Side-chain replacements in an antibody against a Thioclava YdcH family protein

Target, the YdcH family protein: MTEHLHTLSVEFPAYRVQLRELKAADPHAARLMEEYEAINEQVQRAMEGVQPIEALAEVDLRKKRAMLKDQIARALAQEVTAA

Starting antibody Fv, heavy and light variable domains: VH: QVQLPESGPRLVKPSETLSLTCSVSGESVSSSKYDWTWIRQHPGKGLEWIGNIKHDGSTNYSPSLKTRLTISIDTSKNQFYLRLNSATAADTAVYYCAREQLYKRKSGTLLAVTDVWGQGTTVTVSS VL: DIVMTQSPLSLPVTPGEPASISCRSSQSIDEDNLNRHVDWYLQKPGQSPQLLIYLDSRRASGVPDRFSGSGSGTYFTLKISRVEAEDVGVYYCMQSDGTLYTFGQGTKVEIK

The predicted pose of the binder on its target:
């Protein structure tokens, strides 16, 4: 598996529909997902050599991506609540 | 804490009505958090959904049983009921009542999960 | 009507090893996106069914973390990371769209 694919659908394979619905219904979750995708694109460009960056800067981007993933996971856990 | 004992006659003759009661304790059948459901299991077979009744009294029925089926609720007794008319041997099964916990998406969509089951009661349809 | 087809129907297992059960639906569960989901139940010998996994992948209260559920579209999986003797029984998937509920045929899990 290549590292440049870390899309939200790959990272949350059981939640593809729920991610789409959450993005449409929750502006905060939408901002988290958009930020994740932007960070993931930066990591992809660095790994592919299209826009090389320093190794420490790439580590910081990967940490931000992981933090955003955790925030999105929490939003998914809260997307459906007992009535 | 929620309990759902099923009760009713264990032997039903062909062509007669199969009638069962689910007595709910630990929760109100009128609560907007829950729907109430009947499920059965034929001897040596898997589970078959029969139907449910919502707290507002509306019902959903399995298409295969719909023409013979009535599910009703009595909030004063905290019970809900199954009536299946024109019983045949094919209706021989263990019958379960169950609770459906409602969930809500942020979009507003309601989802129902069958989370608590009764112990089941065996009904035999035989002459 | 939506048909749920489980595989395998019989699953002999050795304690400590992983197990996997699949459930395939005749129509996409997420096609309309909003009101359909899959739940998983275990019926231990002589007992009523009990909820294991709900809303595709959430563990019910008291269910050990060795159980996990996943899937989307027409294909759903229940996994047991390390089978224990107490896990024997018949496993069922169920599809719900709020008005019609359909069970799979069941998968009987037994110790070899």

The site includes a helical patch around target R16 to E21 and the target's C-terminal end, where a helix gives way to a short strand, V80 to A82. Heavy-chain CDR-H3 runs alongside that strand, and light-chain CDR-L1 and CDR-L2 reach the helical patch. Numbering is sequential along each chain. Every structure and binding effect here is computed, not measured. The starting antibody is the first running best.

1. Heavy-chain Y103 rests against target V80, T81 and A82, and light-chain L34 against target E21. After the replacements Y103T and L34Y, does binding go down? Prediction: yes, it goes down, and the running best stays. The variant has no reliable placement on the target. Threonine may cover too little of the strand, or tyrosine may crowd E21; the pair cannot be separated.

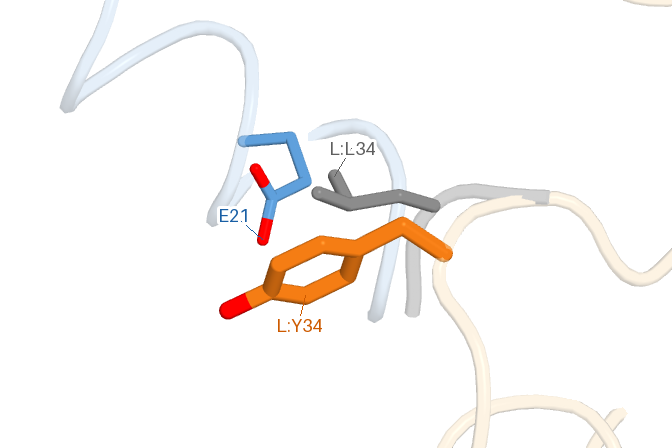
Light-chain L34Y near target E21, overlaid on the earlier pose, with the old side chain gray, the new one orange and the target blue. Throughout, dashed lines are the polar contacts of just the one model drawn; the text goes by what most predictions agree on, which may be fewer bonds.

2. Heavy-chain K104 forms a backbone-to-backbone hydrogen bond with target T81. Does K104E help or harm binding? Prediction: it harms, and lysine stays. Glutamate could make the same backbone bond, so that contact does not explain the result. The pose becomes uncertain, perhaps because negative charge is unwelcome near a site carrying target E21, D26 and E79.

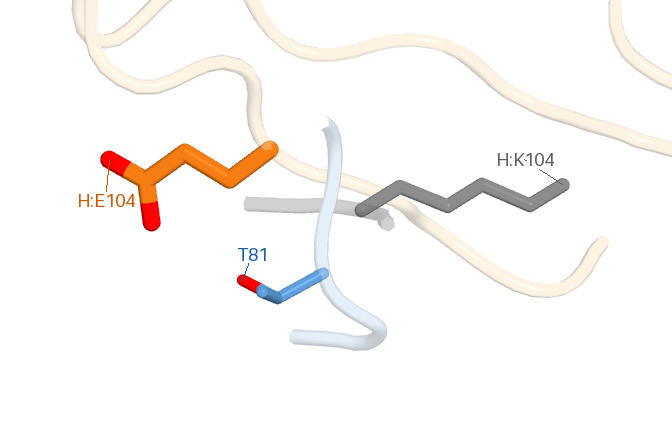
Heavy-chain K104E beside target T81.

3. Heavy-chain Y103 covers the target strand, while light-chain N33 has no lasting target contact. Imagine a variant with Y103V and N33D: how would its affinity compare? Prediction: lower than the running best, which is retained. No dependable pose emerges. Valine is hydrophobic but may lack the ring's reach, although the added aspartate could also be responsible.

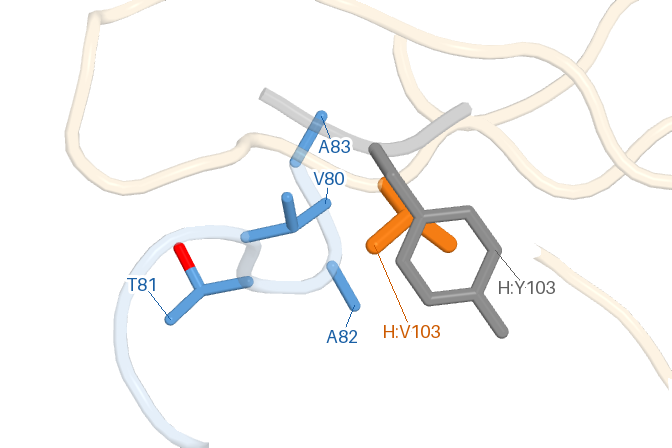
Heavy-chain Y103V with target V80 to A83, overlaid on the earlier pose.

4. Heavy-chain S107 grazes target A25, and light-chain S57 hydrogen-bonds to target Y15. Is binding diminished with S107R and S57K? Prediction: yes, diminished, so neither is kept. Where the variant sits is unclear. Both replacements put long, positive side chains in place of small ones, and either might be hard to accommodate.

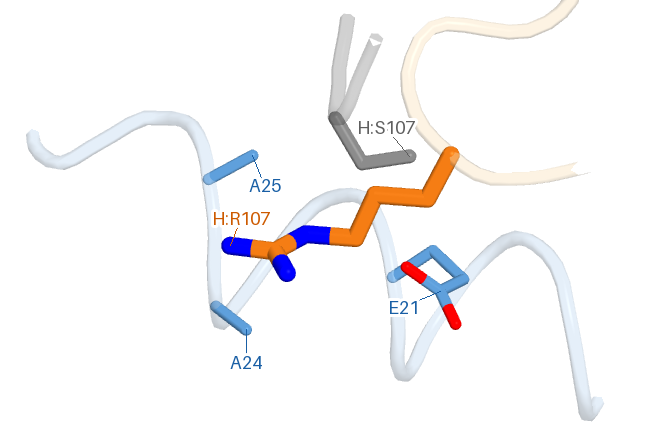
Heavy-chain S107R near target E21, A24 and A25.

5. With heavy-chain Y103 on the target strand and light-chain N33 making no steady contact, does binding fall after Y103D and N33S? Prediction: yes, it falls, and both are dropped. The modelled complex is doubtful. A short carboxylate is a plausible mismatch for nonpolar target V80 and A82, but its effect is not isolated.

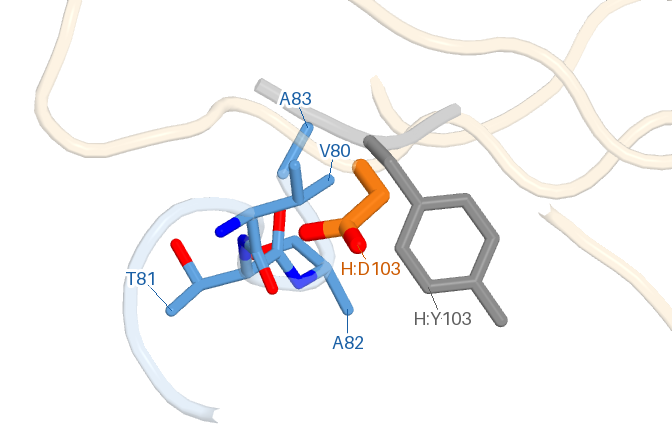
Heavy-chain Y103D with target V80 to A83, overlaid on the earlier pose.

6. Heavy-chain Q101 only brushes target A82 and A83, as light-chain D56 does target Q18. Do Q101E and D56E help or harm? Prediction: they harm binding, and the starting antibody remains the running best. One adds negative charge and the other lengthens an acid. Such faint contacts, with no trustworthy new pose, leave the cause open.

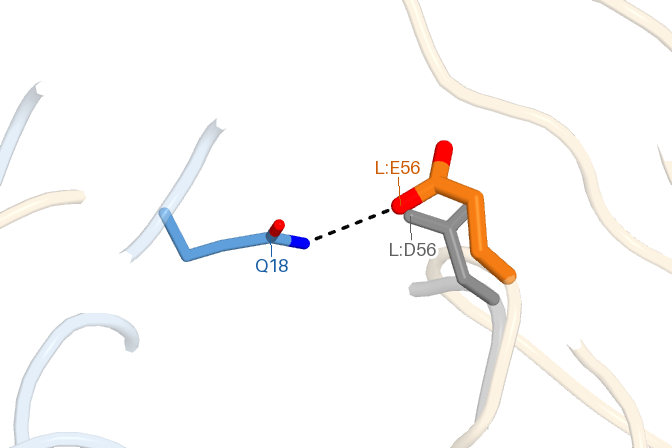
Light-chain D56E beside target Q18.

7. In CDR-L2, light-chain L55 leans on target V80, and light-chain S57 hydrogen-bonds to target Y15. How would affinity compare with L55Y and S57P? Prediction: higher, and this variant becomes the running best. Y55 reaches target Q18 as well as V80, while P57 trades the hydrogen bond for packing against target A14 and Y15. Light-chain R58 gains a salt bridge to target E79 and loses its bond to the V80 backbone; heavy-chain R105 leaves V80. Broader packing and a stiffer loop could both contribute, so the credit belongs to the pair.

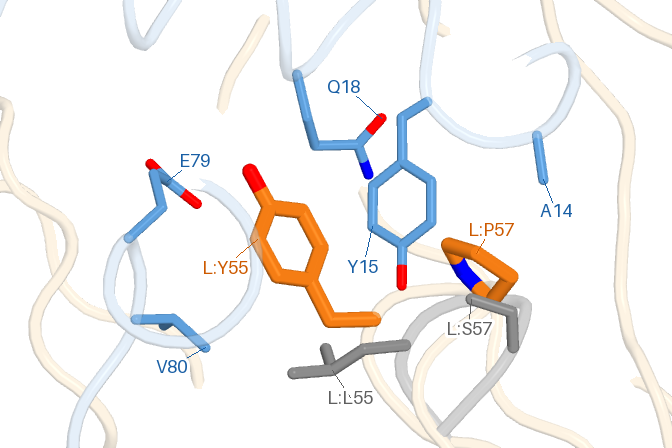
Light-chain L55Y and S57P with target A14, Y15, Q18, E79 and V80.

8. Light-chain Y55 now spans target Q18 and V80. Is binding diminished in the Y55T variant? Prediction: yes, greatly, and tyrosine stays. No convincing pose is found. Threonine is smaller than either tyrosine or the original leucine and probably cannot fill this space.

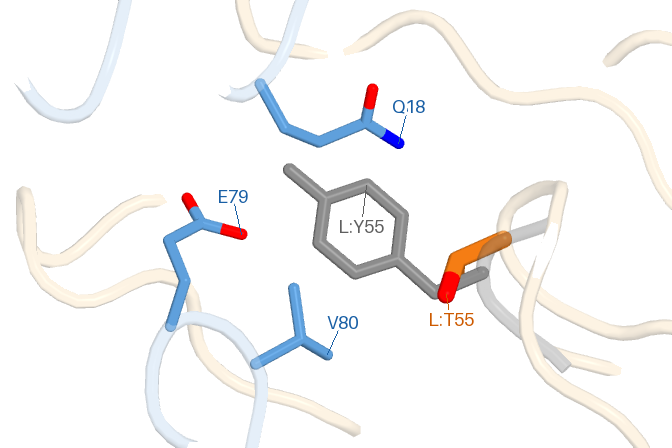
Light-chain Y55T with target Q18, E79 and V80.

9. Does binding go down if light-chain Y55, against target Q18 and V80, undergoes the replacement Y55H? Prediction: yes, though less than with threonine, and the running best holds. The placement is again uncertain. Histidine keeps a ring, but a smaller, more polar one, suggesting that size and nonpolar surface both matter here.

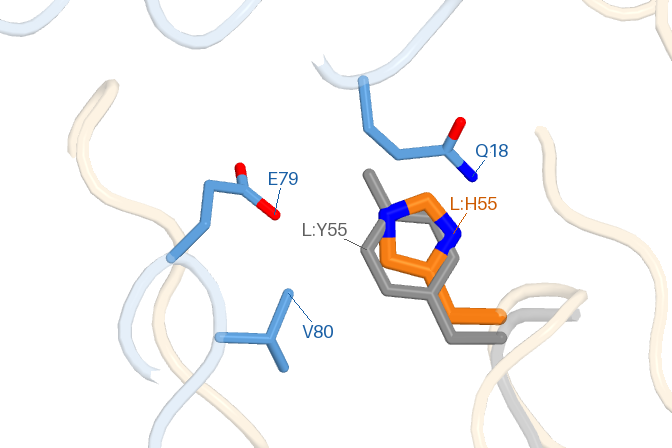
Light-chain Y55H with target Q18, E79 and V80.

10. In the running best, heavy-chain R105 forms salt bridges with target E21 and E79. Does R105V help or harm binding? Prediction: it harms severely, so arginine is retained. The variant finds no settled position. Valine has neither the charge nor the length to reach those glutamates, which likely explains the loss.

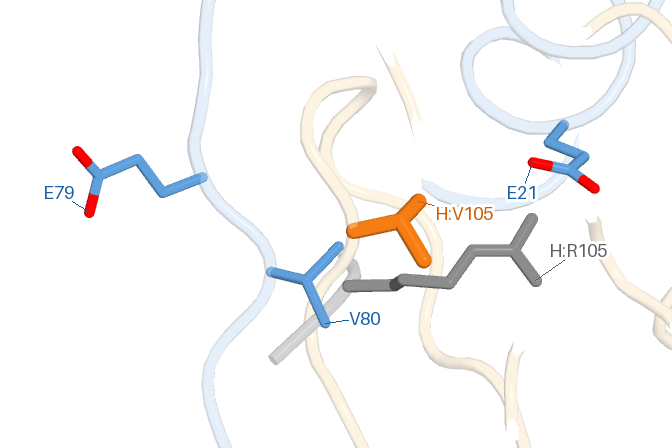
Heavy-chain R105V with target E21, E79 and V80.

11. Heavy-chain Y103 lies along target V80 to A82, and light-chain P57 against target A14 and Y15. Imagine Y103P together with P57A: how would affinity compare? Prediction: far lower, and both are discarded. No pose is well supported. Proline may distort the CDR-H3 backbone where it pairs with the target, and alanine gives up packing surface and rigidity; their shares are unknown.

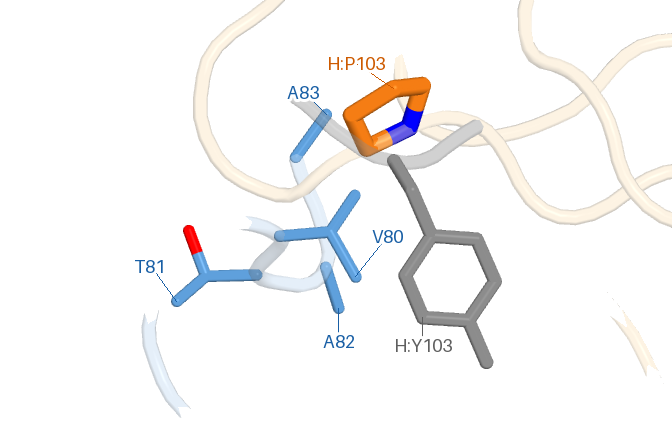
Heavy-chain Y103P with target V80 to A83, overlaid on the earlier pose.

12. Heavy-chain L111, also in CDR-H3, touches target V80. Is binding diminished by L111R? Prediction: yes, sharply, and leucine stays. The arrangement of the complex becomes unreliable. Pressing a charged group against valine is probably costly, even on a target with acidic residues nearby.

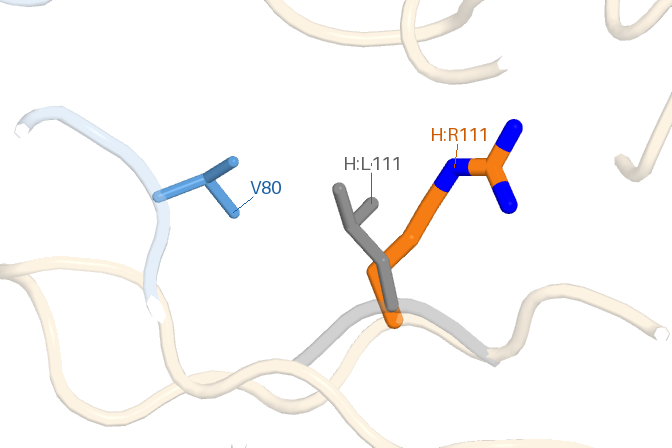
Heavy-chain L111R beside target V80, overlaid on the earlier pose.

13. Heavy-chain Y103 still covers target V80, T81 and A82. After Y103R alone, does binding drop? Prediction: yes, it drops, and tyrosine is kept. The pose is uncertain, but this variant isolates the position. Arginine is large, so bulk alone seems insufficient; a preference for a flat aromatic face would also fit the threonine, valine, aspartate and proline variants.

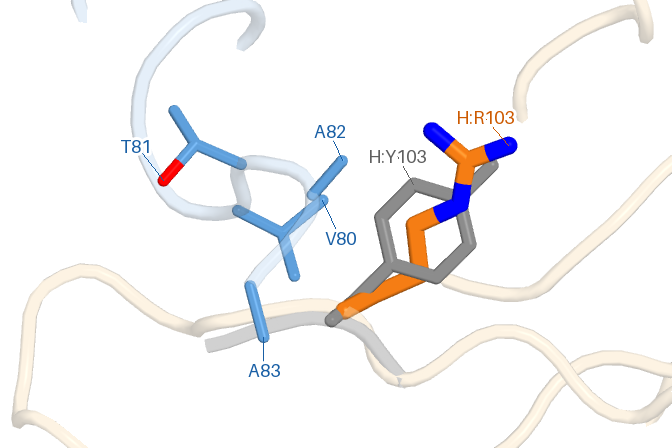
Heavy-chain Y103R with target V80 to A83, overlaid on the earlier pose.

14. Light-chain R58 forms a salt bridge with target E79, touches target V80 and hydrogen-bonds to the backbone of target L76. Does R58Y help or harm binding? Prediction: it helps greatly, giving a new running best. Y58 keeps the L76 bond and V80 contact and adds packing against target Y15 and Q18. The salt bridge is gone, but light-chain Y55 now touches E79 and hydrogen-bonds to it. A ring linking both parts of the site appears to be worth more here than the charge pair.

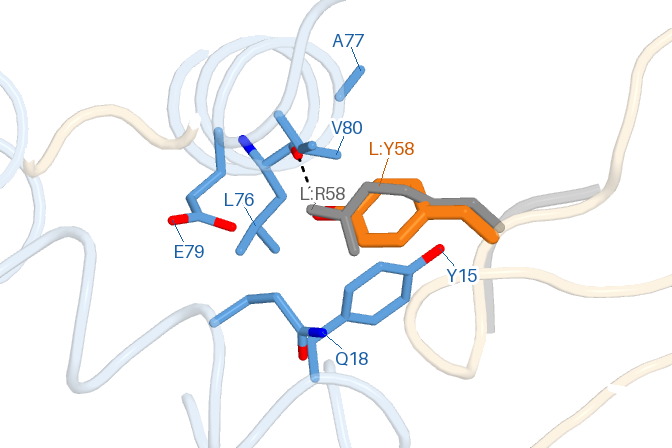
Light-chain R58Y with target Y15, Q18, L76, A77, E79 and V80.

15. Neither light-chain D32 in CDR-L1 nor light-chain L100 in CDR-L3 keeps a steady hold on the target. How would affinity compare with D32S and L100S? Prediction: higher, and both pass into the running best. Neither serine makes a lasting contact, but light-chain D30 regains a salt bridge with target R16 that the starting antibody had. The effect may be indirect, through loop shape or local charge, and neither replacement can be credited alone.

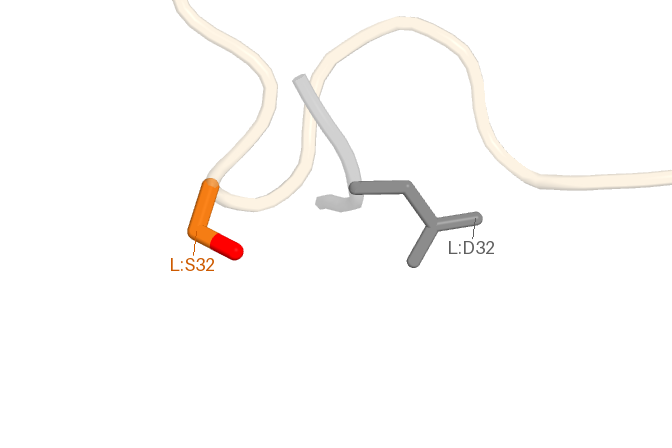
Light-chain D32S, with the earlier binder overlaid on the new pose and no target residue close enough to draw.

16. Heavy-chain L102 hydrogen-bonds to target A83, backbone to backbone. Is binding diminished in the L102F variant? Prediction: no, it is about unchanged, and the running best keeps leucine. F102 makes the same bond, and heavy-chain R105 picks up a contact with target E21. A backbone contact plausibly accommodates either hydrophobic side chain.

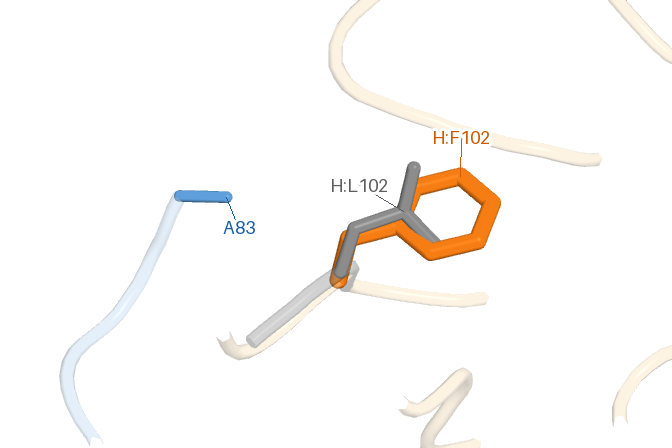
Heavy-chain L102F beside target A83.

The overall best is variant 15, carrying light-chain D32S, L55Y, S57P, R58Y and L100S with an unchanged heavy chain. It is predicted to bind far better than the start, with moderate confidence in the modelled interface.

Final antibody: VH: QVQLPESGPRLVKPSETLSLTCSVSGESVSSSKYDWTWIRQHPGKGLEWIGNIKHDGSTNYSPSLKTRLTISIDTSKNQFYLRLNSATAADTAVYYCAREQLYKRKSGTLLAVTDVWGQGTTVTVSS VL: DIVMTQSPLSLPVTPGEPASISCRSSQSIDESNLNRHVDWYLQKPGQSPQLLIYYDPYRASGVPDRFSGSGSGTYFTLKISRVEAEDVGVYYCMQSDGTSYTFGQGTKVEIK

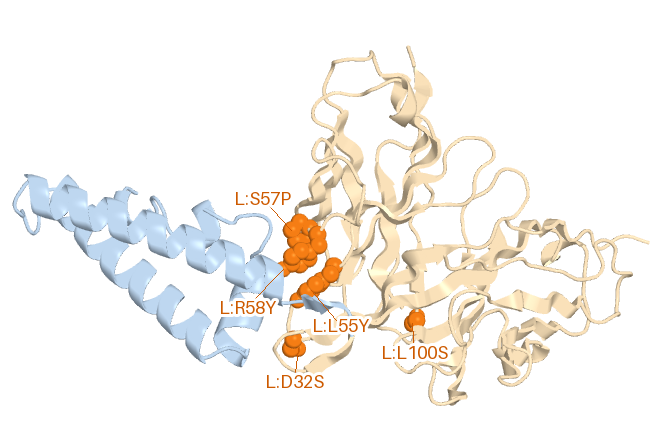
The final complex, with the target pale blue, the binder pale orange and side chains that differ from the start as orange spheres.

The predictions favor a binder that follows the target's C-terminal end and packs rings between it and the helical patch. Heavy-chain L102, K104 and K106 make backbone hydrogen bonds with target A83, T81 and E79. Around them, the favored side chains are tyrosine at heavy-chain 103 over the strand, a long positive residue at 105 near E79, lysine rather than glutamate at 104, and leucine rather than arginine at 111. Heavy-chain 102 accepts leucine or phenylalanine.

In the light chain, the predictions favor tyrosines at 55 and 58, which cover target Q18 and V80 and hydrogen-bond to E79 and the L76 backbone respectively. Proline at 57 accompanies them against target A14 and Y15, acidic D30 meets target R16, and serines at 32 and 100 are favored as a pair. They argue against smaller, polar residues at light-chain 55, new charged side chains facing target V80, and stripping the charge and reach from heavy-chain 105.